How does a small helical protein hold on to a surface that is both greasy and charged? This site on a DUF2147 domain-containing protein mixes leucines, valines and isoleucines, which tend to shelter from water, with lysines and an arginine, whose charged tips need water or a polar partner. A binder has to accommodate both kinds of chemistry at close quarters.

The target sequence: MMTDQISGKGATLRRVLGGCLLAVMAGQAGAAEPVVGTWASPPDRKGQTGHVVIRDCGGAYCGRLERAFDPEGQEIVTKAVGEMVLRGMEPAAGGAYQGQVYVPLLDKVVAAKVEVQGDQLEVRGCAGIICNSQTWRRVH

The starting design, a 65-residue minibinder with two helices joined by an aspartate-rich loop: QEEEEEEEEELKRLTKIVAEGFKEIPFGYMFYDDDDDDDDDDDEERRLRRFKEAFLRYLRLIKNQ

None of these binders was made or tested, and every structure and outcome was computed rather than measured. Each candidate was built from the best design so far, the incumbent, and compared with it.

Let's talk about F27R/E44Q. Predicted binding stayed about the same, so the starting design remained the incumbent. In the binder's first helix, F27 had rested against target V101, V123 and Q134, whereas arginine met target P42. In the second helix, glutamine gave up E44's salt bridge to target R45. These contacts don't explain why the apparent losses cost so little.

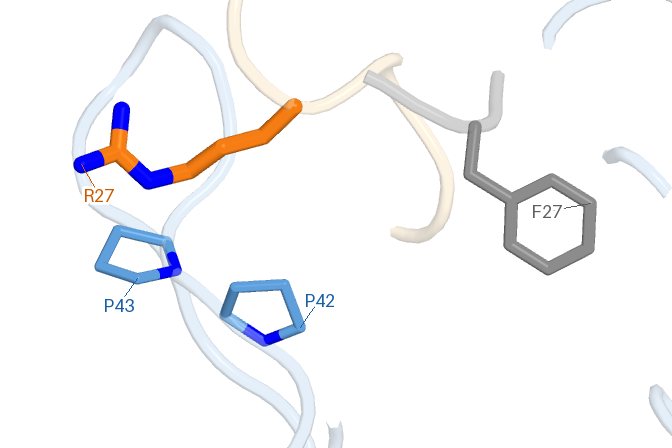
F27R near target P42 and P43, with the old binder laid onto the new pose, the old side chain gray, the new one orange and target residues blue. Throughout, dashed lines are the polar contacts of just the one model drawn; the description keeps to bonds found in a majority of the models.

With F27W/Y29N/F31T/Y58Q installed, the candidate was predicted to be an inferior binder. Binder Y29 and Y58 had hydrogen-bonded to target R45 and the backbone of target A127, respectively, while F31, in the binder's loop, had lain against target S41, T49, G50 and L65. Trading three rings for smaller polar groups while enlarging a fourth may have spoiled the fit, but the candidate could not be placed reliably enough to tell.

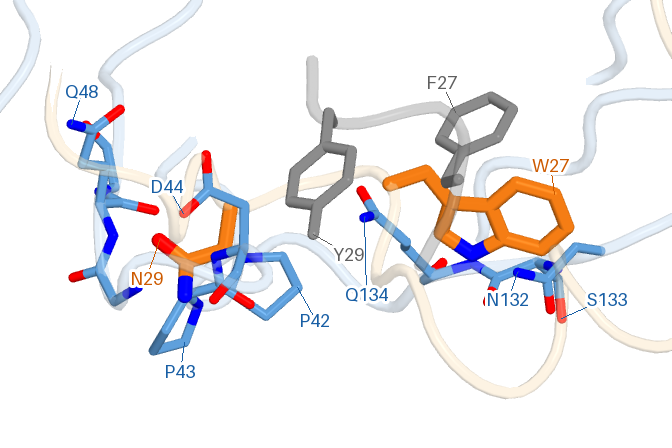
F27W and Y29N, with the variant laid onto the earlier design's pose, near target residues including P42, D44, N132 and Q134.

Following P26L, the complex showed improved predicted binding, and this candidate became the incumbent. The proline, in the first helix, had only grazed target R45, N132 and Q134. Leucine settled against target G125, and binder F22 gained contacts with target G125, C126 and A127, although binder F27 and F31 gave up some contact. Glycine leaves room for a neighbor's side chain, so leucine plausibly filled that space while also restoring the backbone hydrogen-bond donor that proline lacks.

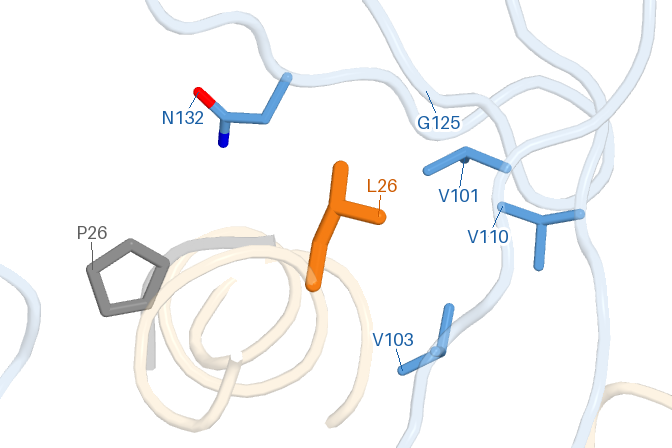
P26L among target V101, V103, V110, G125 and N132, with the old binder laid onto the new pose.

The thing to know about D33T is that it left the modelled interaction about where it was. Both side chains at this loop position touched target T78. Binder F31 gained a backbone hydrogen bond to that same residue, while binder L48 lost touch with target L105. The replacement was not kept.

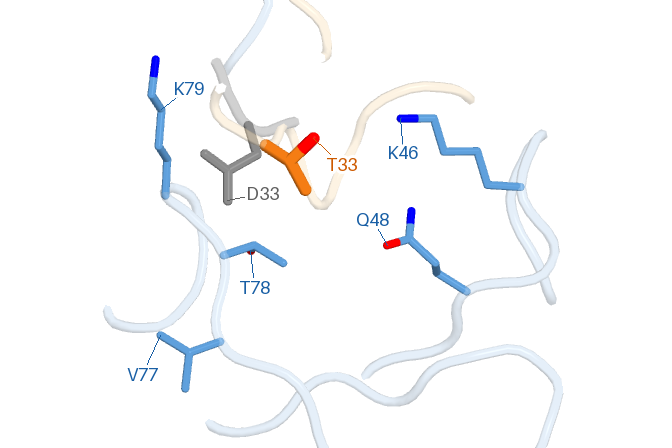
D33T beside target K46, Q48, V77, T78 and K79.

The binder with L56F was a comparable hit to the incumbent in the predictions, and did not displace it. Leucine in the second helix had reached target L106 and K108, but phenylalanine met only K108. The larger ring apparently found nothing extra to cover.

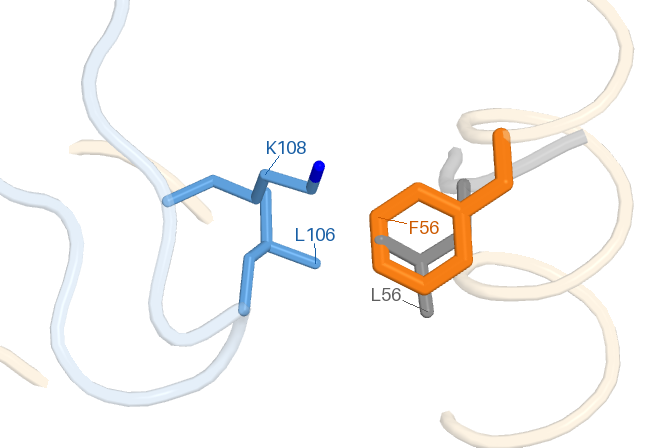
L56F next to target L106 and K108.

Let's talk about F22I/F27M/F55I/I62F. It badly hurt predicted binding. Binder F22 had spread across target G125, C126, A127, I130, C131 and N132, and isoleucine covered only part of that patch. Binder I55 merely brushed target L106 and A127, where the ring had sat firmly, and binder M27 lost target V123. New contacts from binder F62 to target G128 and I129 evidently did not compensate. Lost aromatic surface was a likely cause, though no single replacement could be blamed.

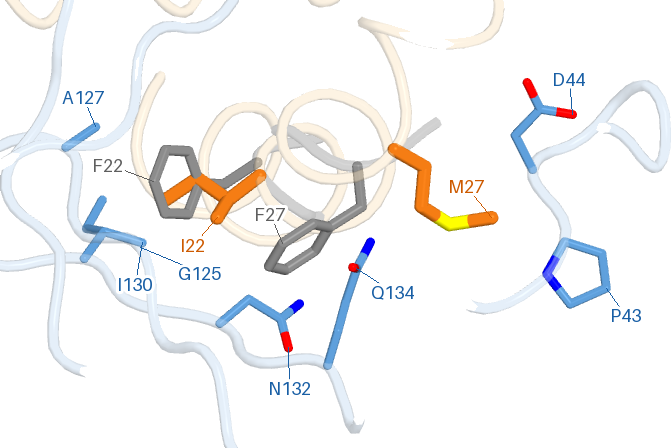
F22I and F27M with target residues including D44, G125, A127, I130, N132 and Q134.

With D34N/F55D installed, the candidate came out as a far inferior binder in the modelling. It removed the loop charge that had paired with target K79 and put a carboxylate where binder F55 had covered target L106 and A127. Burying a charge against nonpolar groups is costly, but with no trustworthy pose, that explanation remained an inference.

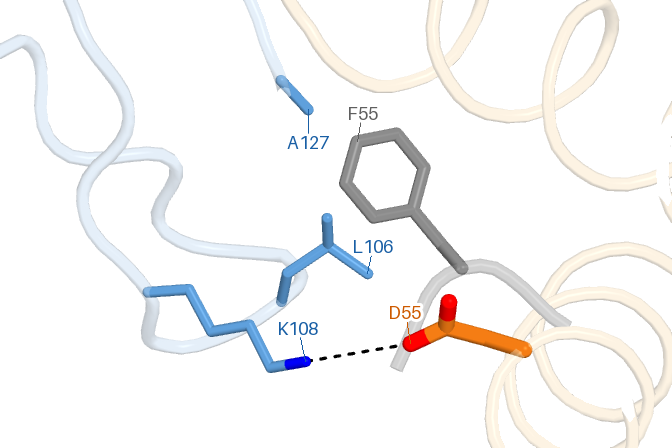
F55D with target L106, K108 and A127.

Following I25V/D40V, computed binding improved, and both replacements were carried forward. In the first helix, V25 touched target L105 as well as L106, which isoleucine had already reached. In the loop, V40 only skimmed target R45, but its neighbor D39 gained a salt bridge and a backbone hydrogen bond to that arginine, while binder E24 lost its own bridge to it. A neater nonpolar fit, a rearranged loop or both could have been responsible.

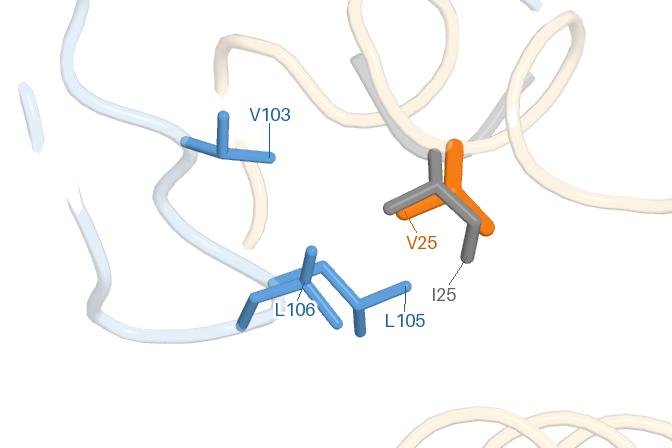
I25V beside target V103, L105 and L106.

The thing to know about E7D is that it left predicted affinity essentially alone. Neither acid made lasting contact with the target from this spot early in the first helix, and the incumbent stayed.

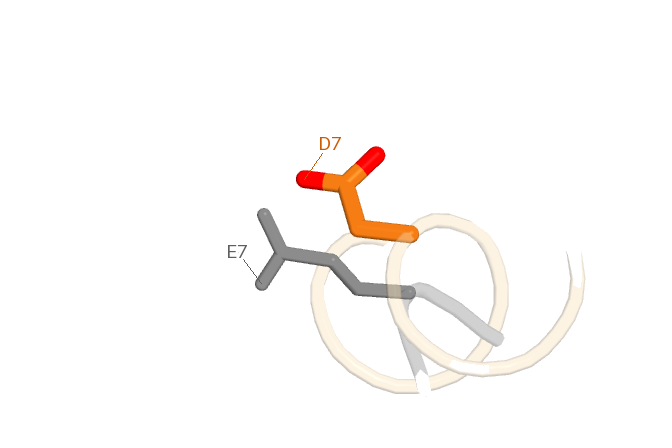
E7D, with no target residue close enough to be drawn.

The binder with L26P/V40D was predicted to be a much weaker hit than the incumbent. Proline surrendered leucine's contacts with target G125 and N132, and binder F22 came away from target V110 and A127. The restored D40 had no stable partner on the target. The earlier result for P26L alone pointed to position 26, although the loop replacement may have contributed.

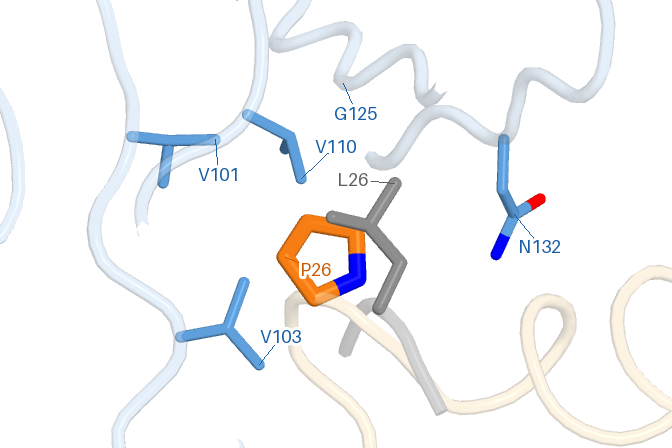
L26P among target V101, V103, V110, G125 and N132.

Let's talk about F31D/I62V. It hurt modelled binding. The binder's F31 ring had nestled among target D44, Q48, T49, G50, L65 and A68, whereas aspartate lay against target T78 instead. Near the end of the second helix, valine lost I62's faint contact with target A127 and G128. Vacating the ring's pocket looked like the larger loss, but the two replacements were not separated.

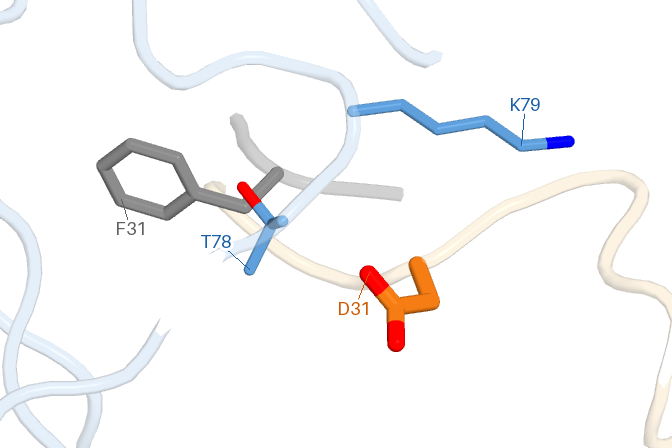
F31D near target T78 and K79, with the old binder laid onto the new pose.

With L59V installed, the candidate was computed to be a roughly equivalent binder, and was not kept. This second-helix leucine had only just reached target A127, so the shorter valine probably had little to lose by falling out of contact.

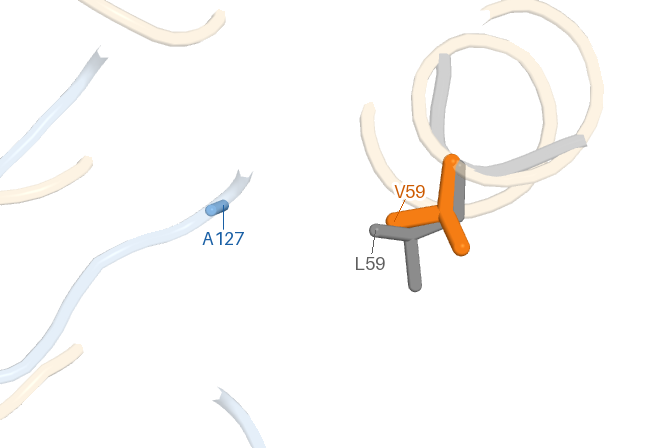
L59V near target A127.

Following E7D/N64K, the complex showed essentially unchanged predicted binding, and the incumbent held. The positions lay near opposite ends of the binder's chain, and neither engaged the target consistently before or after, even with the added positive charge.

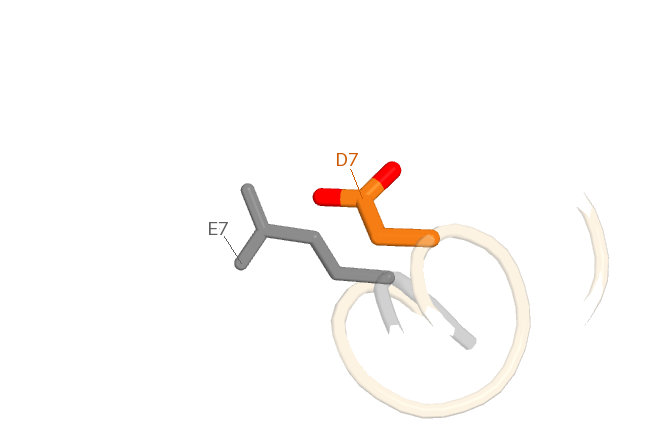
E7D, shown without target residues because none lies close enough.

The thing to know about D34E/D43E/A54L/I62L is that it strengthened the predicted interaction, so all four replacements joined the incumbent. Binder L62 rested on target G128, which isoleucine had scarcely reached. The other three new side chains made no persistent target contact, and position 34 lost its salt bridge to target K79. Elsewhere, binder T15, K23 and L59 picked up target I129, I130 and K108, respectively, while binder V18 and F22 shed some contact. Leucine and glutamate suit helices better than isoleucine and aspartate, so a steadier second helix may have helped, but the credit belonged to the set.

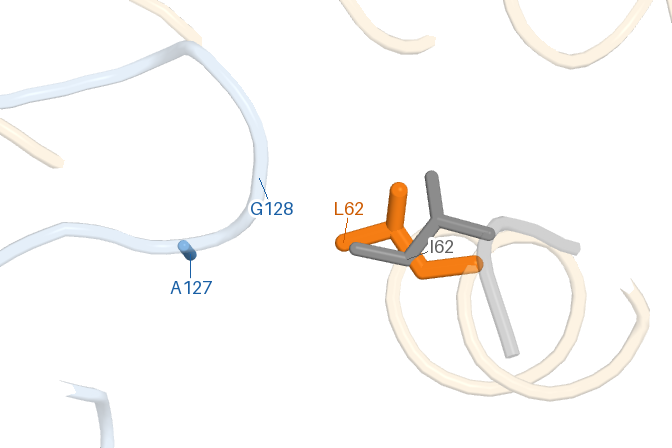
I62L beside target A127 and G128.

The binder with F31Y/K52W was a far weaker hit than the incumbent, according to the predictions. Yet tyrosine kept the pocket contacts of binder F31 and added hydrogen bonds to target S41 and the backbone of target G50. Tryptophan, like the second-helix lysine before it, touched target L106. Those local contacts don't explain the drop, though losses elsewhere, including the salt bridge from binder D39 to target R45, suggested that added bulk had shifted the interface.

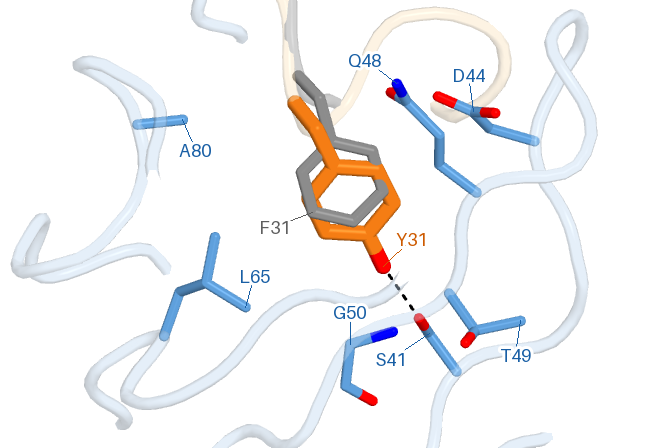
F31Y among target S41, D44, Q48, T49, G50, L65 and A80.

Let's talk about T15I/F22Y/L26P/L54A. It sharply reduced computed binding. Binder Y22 lay along target I130, C131 and N132, abandoning phenylalanine's contacts with target V110, G125, C126 and A127, while binder P26 had no dependable contact at all. Position 15 kept its partners, and position 54 stayed off the target. Proline was again a suspect, which made it unsafe to blame the tyrosine's hydroxyl alone.

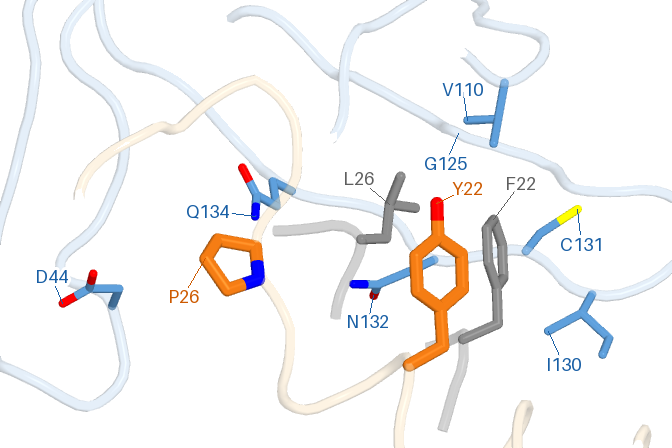
F22Y and L26P with target residues including V110, G125, I130, C131 and N132.

With F55H installed, the candidate was expected to be a far inferior binder. Phenylalanine had spanned target L106 and A127, and histidine held on to neither. Binder L56 and L59 also lost target K108, and binder T15 lost target I129. This lone replacement isolated position 55: a smaller, more polar ring apparently could not anchor the second helix on that nonpolar patch. The same reasoning fitted the earlier candidates carrying isoleucine, which is smaller, and aspartate, which is both smaller and charged.

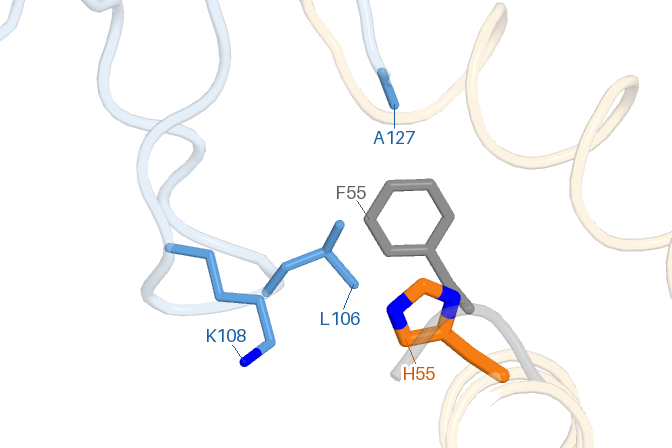
F55H with target L106, K108 and A127.

Following D41S/F51R, the complex showed impaired predicted binding, and the incumbent stood. Binder position 41, in the loop, had no regular target contact either way. Binder F51, a helical turn from F55, had leaned on target L106, and arginine lost that contact. A charged side chain was probably a poor match for the leucine, although its effect was not isolated.

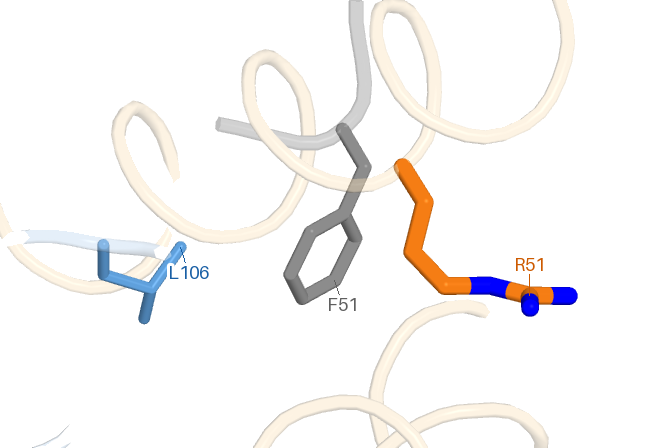
F51R near target L106.

The best design overall therefore carried I25V/P26L/D34E/D40V/D43E/A54L/I62L. It was predicted to bind far better than the starting design, and its interface was modelled with confidence.

Its sequence: QEEEEEEEEELKRLTKIVAEGFKEVLFGYMFYDEDDDDDVDDEEERRLRRFKELFLRYLRLLKNQ

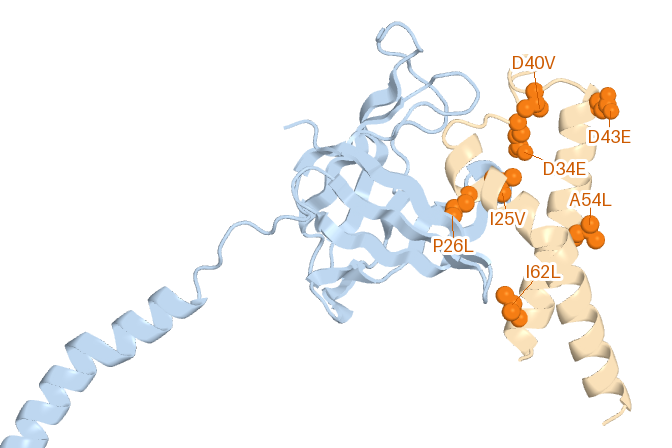
The whole final complex, with the target pale blue, the binder pale orange and side chains that differ from the start as orange spheres.

For this target, the predictions favor a nonpolar core contributed by both helices. The clearest evidence, from single replacements, supports leucine at binder position 26, against target G125 and N132, and phenylalanine at 55, across target L106 and A127. Combined replacements suggest keeping binder F22 over target G125 to A127 and I130, binder F31 in the pocket by target G50 and L65, and binder F51 on target L106. Aliphatic side chains at binder positions 25 and 62 extend that surface, though valine and leucine each arrived with other changes. Around the core, the modelled binder uses Y58 to hydrogen-bond to the backbone of target A127, D35 to pair with target K79, and D39 to pair with target R45 and K46.

The predictions tolerate the replacements tried at binder positions 7, 33, 56, 59 and 64, but offer no clear reward for them. They argue against proline at 26, against a smaller or more polar side chain at 55 and, less directly, against charges at 31 and 51. Even swapping phenylalanine for tyrosine at 22 or 31 deserves caution, since both appeared only in candidates predicted to bind far worse.